Biochemist: The nanobody covers a surface of Salmonella enterica yigZ, an IMPACT family member, where a helical stretch lies beside a strand.

The target sequence is: MNQALRQLATQRKTPLTEYTLQCEYGQLAGIEALLGQFAGKIVSSDYQASVRLRVALPFAHVNVFSTKLADFSRGSLQLLAIEE

The starting binder is: EVQLQESGGGLVQAGGSLRLSCAASGSTSGIELSGWYRQAPGKQREVVAVIPKRGSPYYVDSVKGRFTISRDNAKNTVYLQMNSLKPEDTAVYYCNVYVRSDGLRFEWGKGTLVTVSS

Here is the predicted structure of the unmutated complex.
């Protein structure tokens, strides 16, 4: 019993929910920095004429992050749910 | 981890040229983008040029036709050739890489000052 509780206590991490985001190359550094403020990260990137990102962040932060992302981009950037 | 070493900044007259270099060392195989950003006094850091591991370079409009980013994979070095320099190009230029570790993260150089006098 105590072993399972210790493992839970030492592996406590916030679950992350993934989204996609299309952006310009010049916006990458700003998006990465903004995600860091919300305990998020960029999981992968696809580099074409623009950049398609897979991002991950705690669900609790998604609405505030989305508002900040819109402010950062003057409304041009939007998180999209990943369809499976 | 990746370490970046910049060189080539300095003072130059308008119309002149400079070539910036950024040598990367350490765990360079995970680099997906390399690039140059700049920050002028009182302004936010802005992208100048970015070159993907595979694909075409990207340039901010204000430097298109004047600046060229290139890469020497054998030396793990990225270059920024700056021609037809203008006073408004005066800034601290930062090399960066976008690299795989726990997620994709930017790693930054310390910056090199470019001053363009009229």
């Amino acid at each position: 019993m105590n072993q399972a509780l210790r493992q839970l206590a030492t592996q406590r991490k916030t679950p992350l929910t993934e989204y996609t985001l299309q952006c310009e190359y010049g916006q990458l550094a700003g998006i990465e920095a903004l995600l860091g403020q919300f305990a998020g990260k960029i999981v992968s990137s696809d580099y074409q004429a623009s950049v398609r990102l897979r991002v991950a962040l705690p669900f609790a932060h998604v609405n505030v992050f989305s508002t900040k992302l819109a402010d950062f981009s003057r409304g041009s950037l939007q998180l999209l749910a990943i369809e499976e | 981890e990746v370490q970046l070493q910049e060189s080539g900044g300095g003072l130059v007259q308008a119309g002149g040229s400079l070539r910036l270099s950024c040598a990367a060392s350490g765990s360079t195989s995970g680099i997906e983008l390399s690039g140059w950003y700049r920050q002028a006094p009182g302004k936010q850091r802005e992208v100048v040029a970015v070159i993907p591991k595979r694909g075409s370079p990207y340039y901010v409009d204000s430097v298109k036709g004047r600046f060229t980013i290139s890469r020497d994979n054998a030396k793990n070095t990225v270059y920024l050739q700056m021609n037809s320099l203008k006073p408004e190009d005066t800034a601290v230029y930062y090399c960066n890489v976008y690299v795989r570790s726990d997620g994709l993260r930017f790693e930054w150089g310390k910056g090199t000052l470019v001053t363009v006098s009229s």

Structural biologist: Every structure here is computed, and each verdict on binding comes from those models rather than from measurement. Numbering runs sequentially along each chain, without an antibody scheme. Replacements are always in the binder and are judged against the template, the best design so far.

Biochemist: Is Leu33 to Phe, Pro52 to Arg and Phe106 to Leu expected to keep, gain or lose binding?

Structural biologist: Likely to lose a great deal. No reliable complex emerges. In the template, Leu33 in CDR1 rests against target Tyr25 and Tyr47, Pro52 in CDR2 grazes Tyr25, and Phe106 in CDR3 covers the helix. Any of these replacements could be responsible.

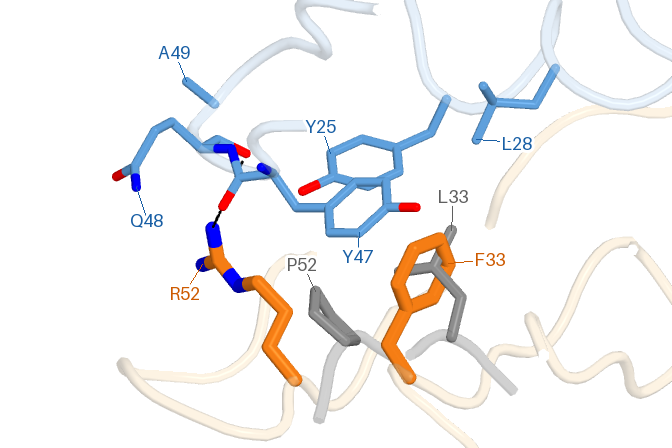
Leu33 to Phe and Pro52 to Arg near target Tyr25 and Tyr47, with old side chains gray, new ones orange and target residues blue. Throughout, dashed lines are the polar contacts of just the one model drawn; the description keeps to bonds found in a majority of the models.

Biochemist: What would you expect from Tyr58 to Phe, Gly103 to Phe and Leu104 to Phe?

Structural biologist: Probably stronger binding, so this becomes the template. In CDR2, Phe58 still meets target Tyr25. In CDR3, Phe103 leans on target Lys41, while Phe104 keeps its backbone hydrogen bond to Ile42 and extends its reach from Ile42 and Ser44 to Val43 and Ser45. Binder Asp102 loses its salt bridge to Lys41, and binder Arg100 its hydrogen bond to Val43. Broader packing may outweigh those losses, though no replacement is isolated.

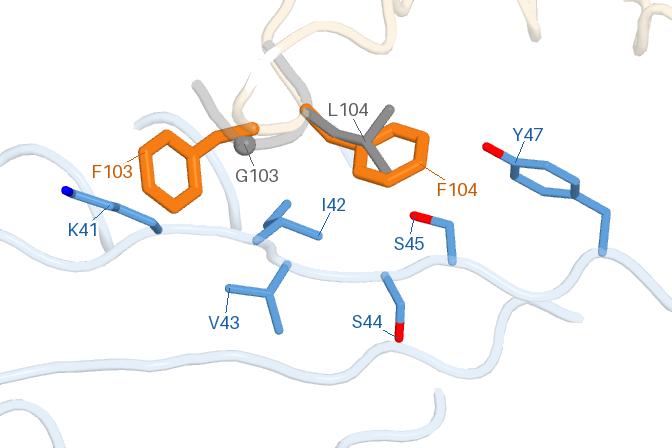
Leu104 to Phe and Gly103 to Phe beside target Lys41 through Ser45.

Biochemist: What do you anticipate from Phe58 to Glu with Phe104 to Met?

Structural biologist: A steep predicted decline. Met104 retains target Ile42 but lets go of Val43, Ser44 and Ser45, while Glu58 puts a charge against target Tyr25. Both sites may miss a flat hydrophobic ring.

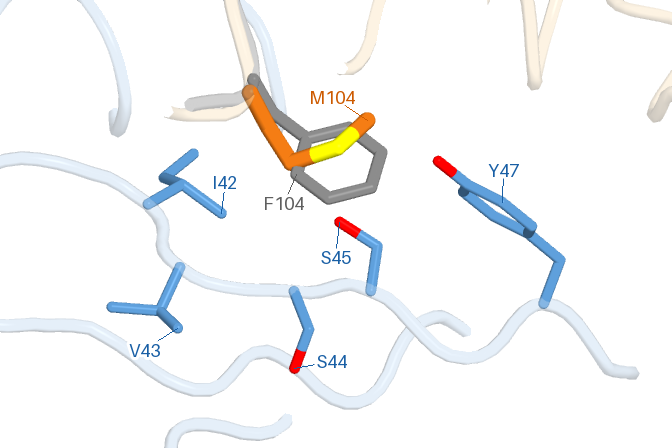
Phe104 to Met beside target Ile42 through Ser45.

Biochemist: Does Phe58 to Trp improve, impair or maintain binding?

Structural biologist: It likely impairs it. Either ring touches target Tyr25, so the contacts do not explain the drop. The larger indole may simply fit less comfortably.

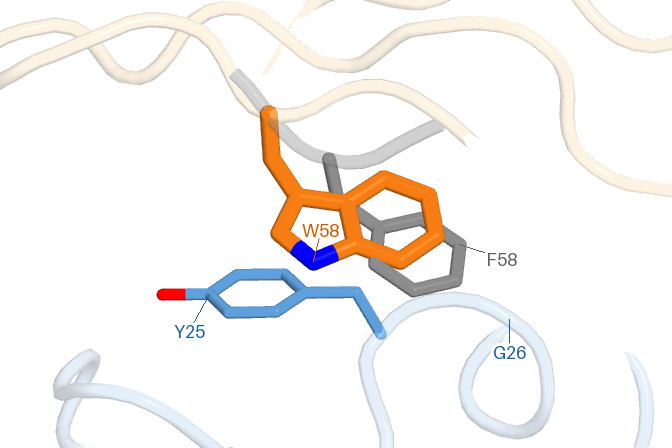
Phe58 to Trp near target Tyr25 and Gly26.

Biochemist: Would Leu33 to Thr, Phe103 to Arg and Phe104 to His gain or lose affinity?

Structural biologist: Likely a heavy loss, with no dependable placement of the binder. Polar groups replace hydrophobic ones that met target Tyr25, Tyr47 and the strand, and Arg103 might also be repelled by target Lys41.

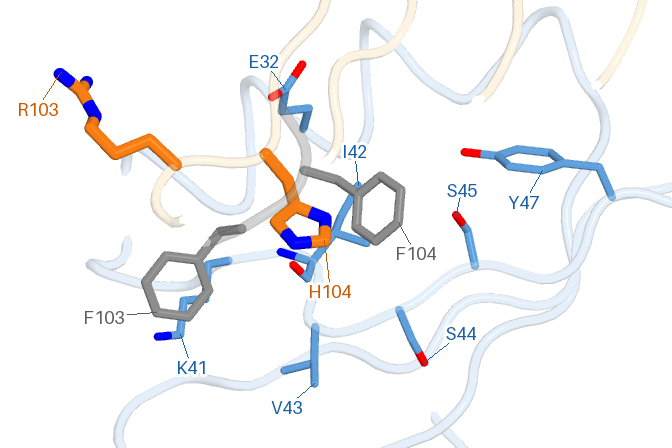
Phe104 to His and Phe103 to Arg near target Lys41 through Ser45.

Biochemist: How is Pro52 to Val expected to affect binding?

Structural biologist: A gain is likely, and the template now carries Val52. Proline only brushed target Tyr25, whereas valine settles against it. Since nothing else is replaced, I infer that a compact, branched hydrophobic group suits that ring.

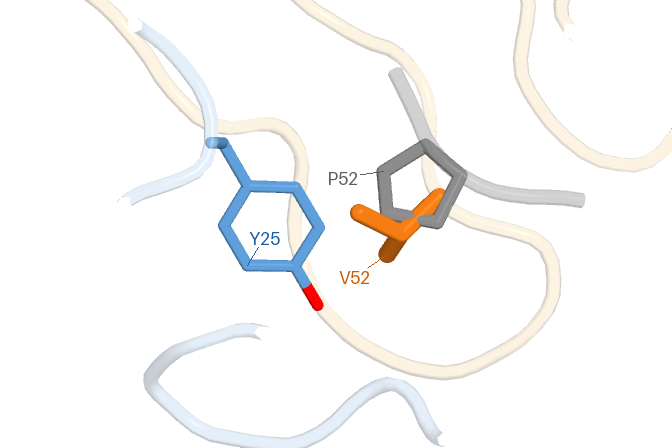
Pro52 to Val beside target Tyr25.

Biochemist: What would you expect from Tyr98 to Ala with Phe104 to Tyr?

Structural biologist: Probably much weaker binding, and the model cannot settle on a complex. Tyr98, in CDR3, spans target Leu28, Ile42 and Tyr47 and hydrogen bonds to Ser45. Alanine is too short for that, although the new hydroxyl at 104 could also contribute.

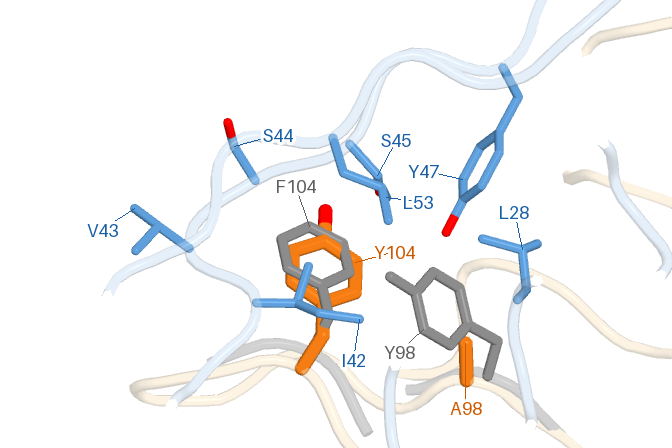
Phe104 to Tyr and Tyr98 to Ala near target Leu28, Ile42, Ser45 and Tyr47.

Biochemist: What outcome do you anticipate for Glu32 to Thr with Phe106 to Tyr?

Structural biologist: A large predicted decline, without a trustworthy binding geometry. The binder's Glu32, in CDR1, lies against target Tyr47 and hydrogen bonds to it, which threonine may not reach. Phe106 covers target Leu28, Ala29 and Glu32, where an added hydroxyl might be awkward.

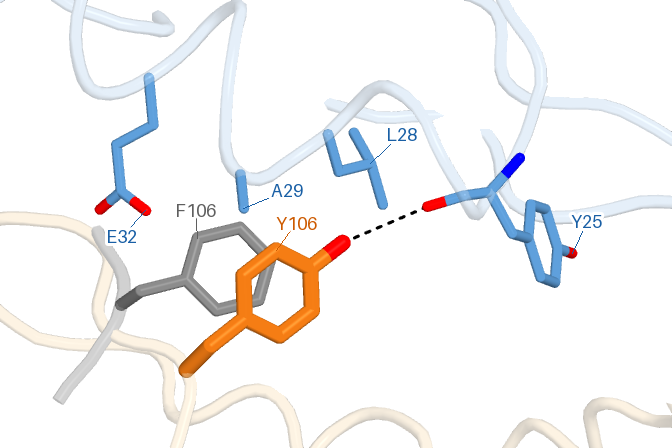
Phe106 to Tyr near target Leu28, Ala29 and Glu32.

Biochemist: Estimate the effect of Tyr98 to Asp with Phe106 to Leu.

Structural biologist: It likely impairs binding. Asp98 hydrogen bonds to target Tyr47 but gives up the ring's packing, and binder Glu32 loses its own bond to Tyr47. Leu106 keeps target Ala29 and Glu32 but misses Leu28. New hydrogen bonds, including one from binder Arg100 to target Ser45, apparently cannot repay the lost hydrophobic cover.

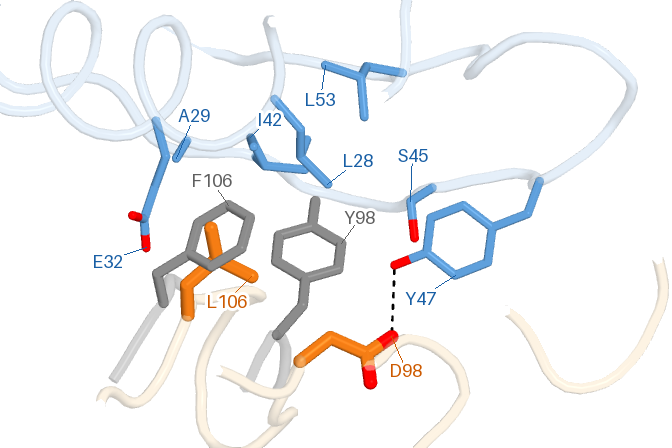
Phe106 to Leu and Tyr98 to Asp near target Leu28, Ile42 and Tyr47.

Biochemist: Assess the affinity with Phe58 to Met, Tyr98 to Ser and Phe106 to Val.

Structural biologist: Likely to fall sharply, and the binder's position becomes uncertain. Phe58 only skims target Tyr25 and Gly26 in this template, so I suspect the shrinkage at 98 and 106, whose rings both cover target Leu28.

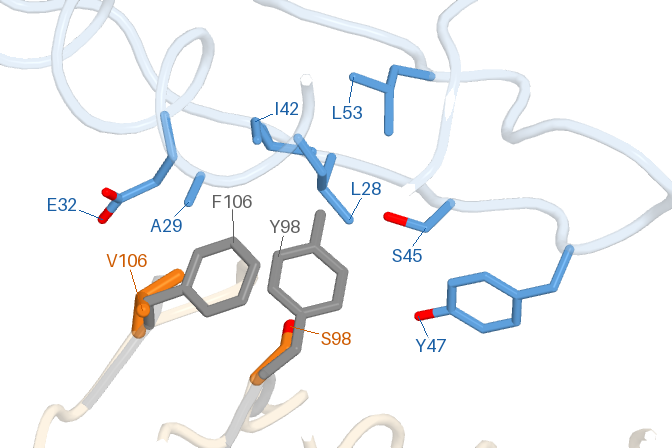
Tyr98 to Ser and Phe106 to Val, laid onto the template's pose, near target Leu28, Ala29 and Ile42.

Biochemist: Is Tyr98 to Arg expected to keep, gain or lose binding?

Structural biologist: Likely to lose much of it. This replacement alone leaves no credible complex. Arginine is long enough, but a flexible, charged chain is presumably a poor substitute for a ring among target Leu28, Ile42 and Tyr47.

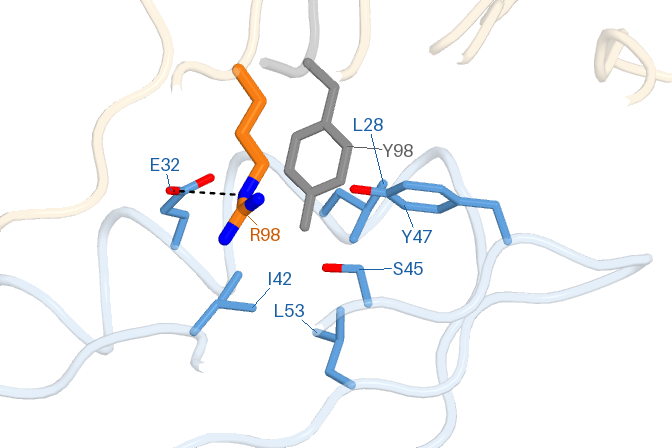
Tyr98 to Arg among target Leu28, Ile42, Ser45 and Tyr47.

Biochemist: What would you expect from Phe103 to Tyr with Arg105 to Phe?

Structural biologist: Probably stronger binding, and both enter the template. Tyr103 lies against target Lys41 as phenylalanine did, and CDR3 position 105 only grazes target Glu32 before and after. The contacts leave this gain unexplained.

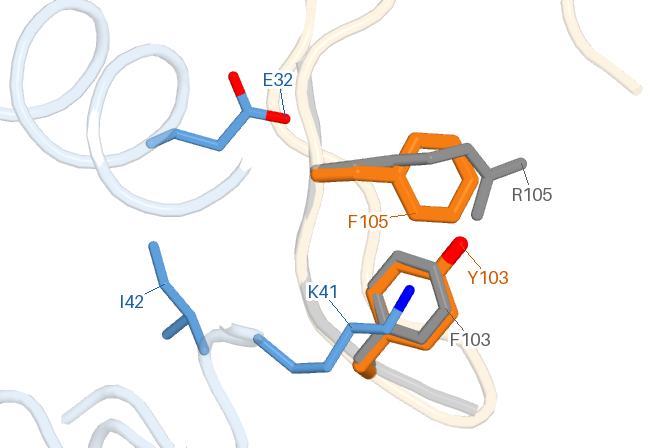
Phe103 to Tyr and Arg105 to Phe near target Lys41 and Glu32.

Biochemist: What do you anticipate from Phe105 to Val?

Structural biologist: A predicted decline. Both side chains hardly reach target Glu32, and binder Tyr103 even adds contact with target Ile42 and Val43. The ring at 105 may help indirectly, perhaps by shaping the loop.

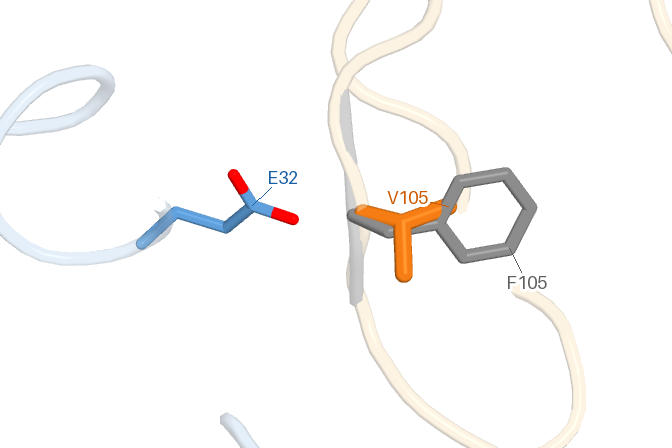
Phe105 to Val near target Glu32.

Biochemist: Estimate the effect of Tyr103 to Lys, Phe104 to Leu and Phe105 to Ile.

Structural biologist: It likely impairs binding severely, with no convincing docked arrangement. The loop sheds rings that covered the strand, and Lys103 may face like charge at target Lys41. The starting binder docked with Leu104, so that replacement is probably not the whole cause.

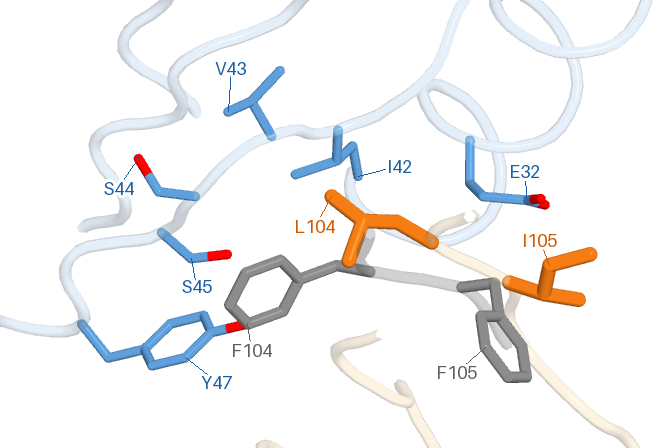
Phe104 to Leu and Phe105 to Ile near target Glu32 and Ile42 through Ser45.

Biochemist: Would Phe58 to Pro, Phe105 to Gln and Phe106 to Tyr gain or lose affinity?

Structural biologist: Likely a large loss, with the complex left unresolved. Proline removes the ring beside target Tyr25 and Gly26 and may distort the backbone. Tyr106 again puts a hydroxyl on the ring that covers the helix, but its effect is never separated from other replacements.

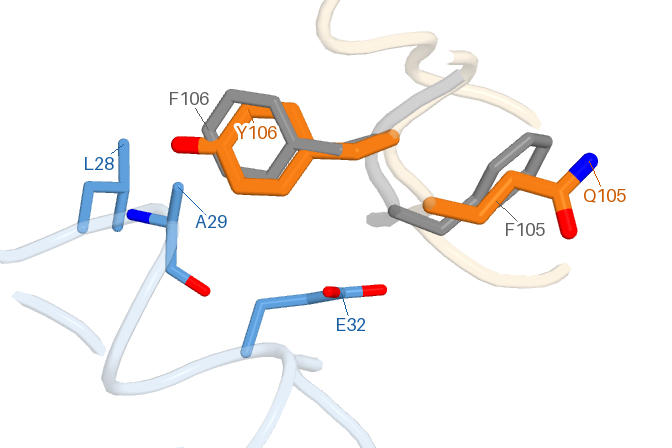
Phe106 to Tyr and Phe105 to Gln, laid onto the template's pose, near target Leu28, Ala29 and Glu32.

Biochemist: Is Tyr98 to Phe with Tyr103 to Arg expected to keep, gain or lose binding?

Structural biologist: Likely to lose some. Phe98 preserves the packing with target Leu28, Ile42 and Tyr47 but cannot hydrogen bond to Ser45. Arg103 leaves target Lys41 and only brushes Ile42. Either loss could account for the drop.

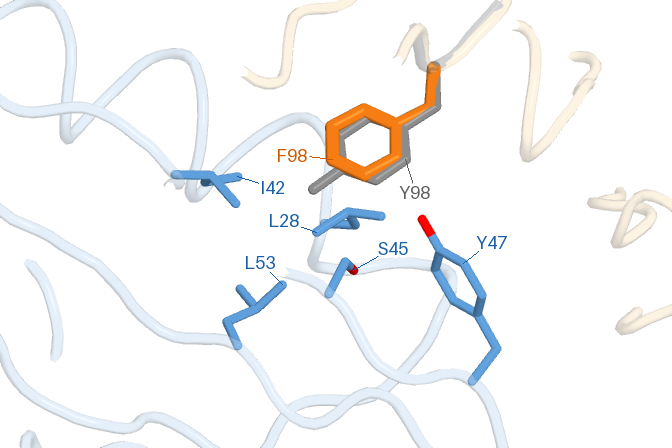
Tyr98 to Phe among target Leu28, Ile42, Ser45 and Tyr47.

Biochemist: Which design comes out best overall?

Structural biologist: The one carrying Pro52 to Val, Tyr58 to Phe, Gly103 to Tyr, Leu104 to Phe and Arg105 to Phe. It is predicted to bind far better than the start, with a confidently modelled interface.

Its sequence is: EVQLQESGGGLVQAGGSLRLSCAASGSTSGIELSGWYRQAPGKQREVVAVIVKRGSPFYVDSVKGRFTISRDNAKNTVYLQMNSLKPEDTAVYYCNVYVRSDYFFFEWGKGTLVTVSS

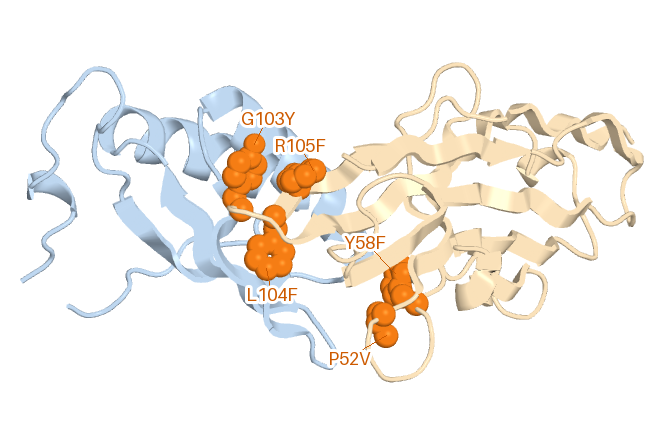
The final complex, with the target pale blue, the binder pale orange and side chains that differ from the start as orange spheres.

Biochemist: So what does this target want from a binder?

Structural biologist: The predictions favor hydrophobic, largely aromatic cover, with well-placed hydrogen bonds. Binder Tyr98 bridges helix and strand, its ring meeting target Leu28, Ile42 and Tyr47 and its hydroxyl suited to Ser45. Phe104 follows the strand and bonds through its backbone to Ile42, Tyr103 leans on Lys41, and Phe106 covers the helix. Phe105 is preferred to valine despite little direct contact.

Around target Tyr25, the models favor binder Leu33, Val52 and Phe58. Binder Glu32 holds target Tyr47, while framework Tyr37, Val47 and Trp108 cover target Gly26 and Ala29, though those framework positions are never varied.

The clearest things to avoid are arginine at 98, tryptophan at 58 and valine at 105, each unfavorable alone. Small residues at 98, positive charge at 103 and departures from phenylalanine at 104 or 106 also look unfavorable, but that evidence comes only from combined replacements.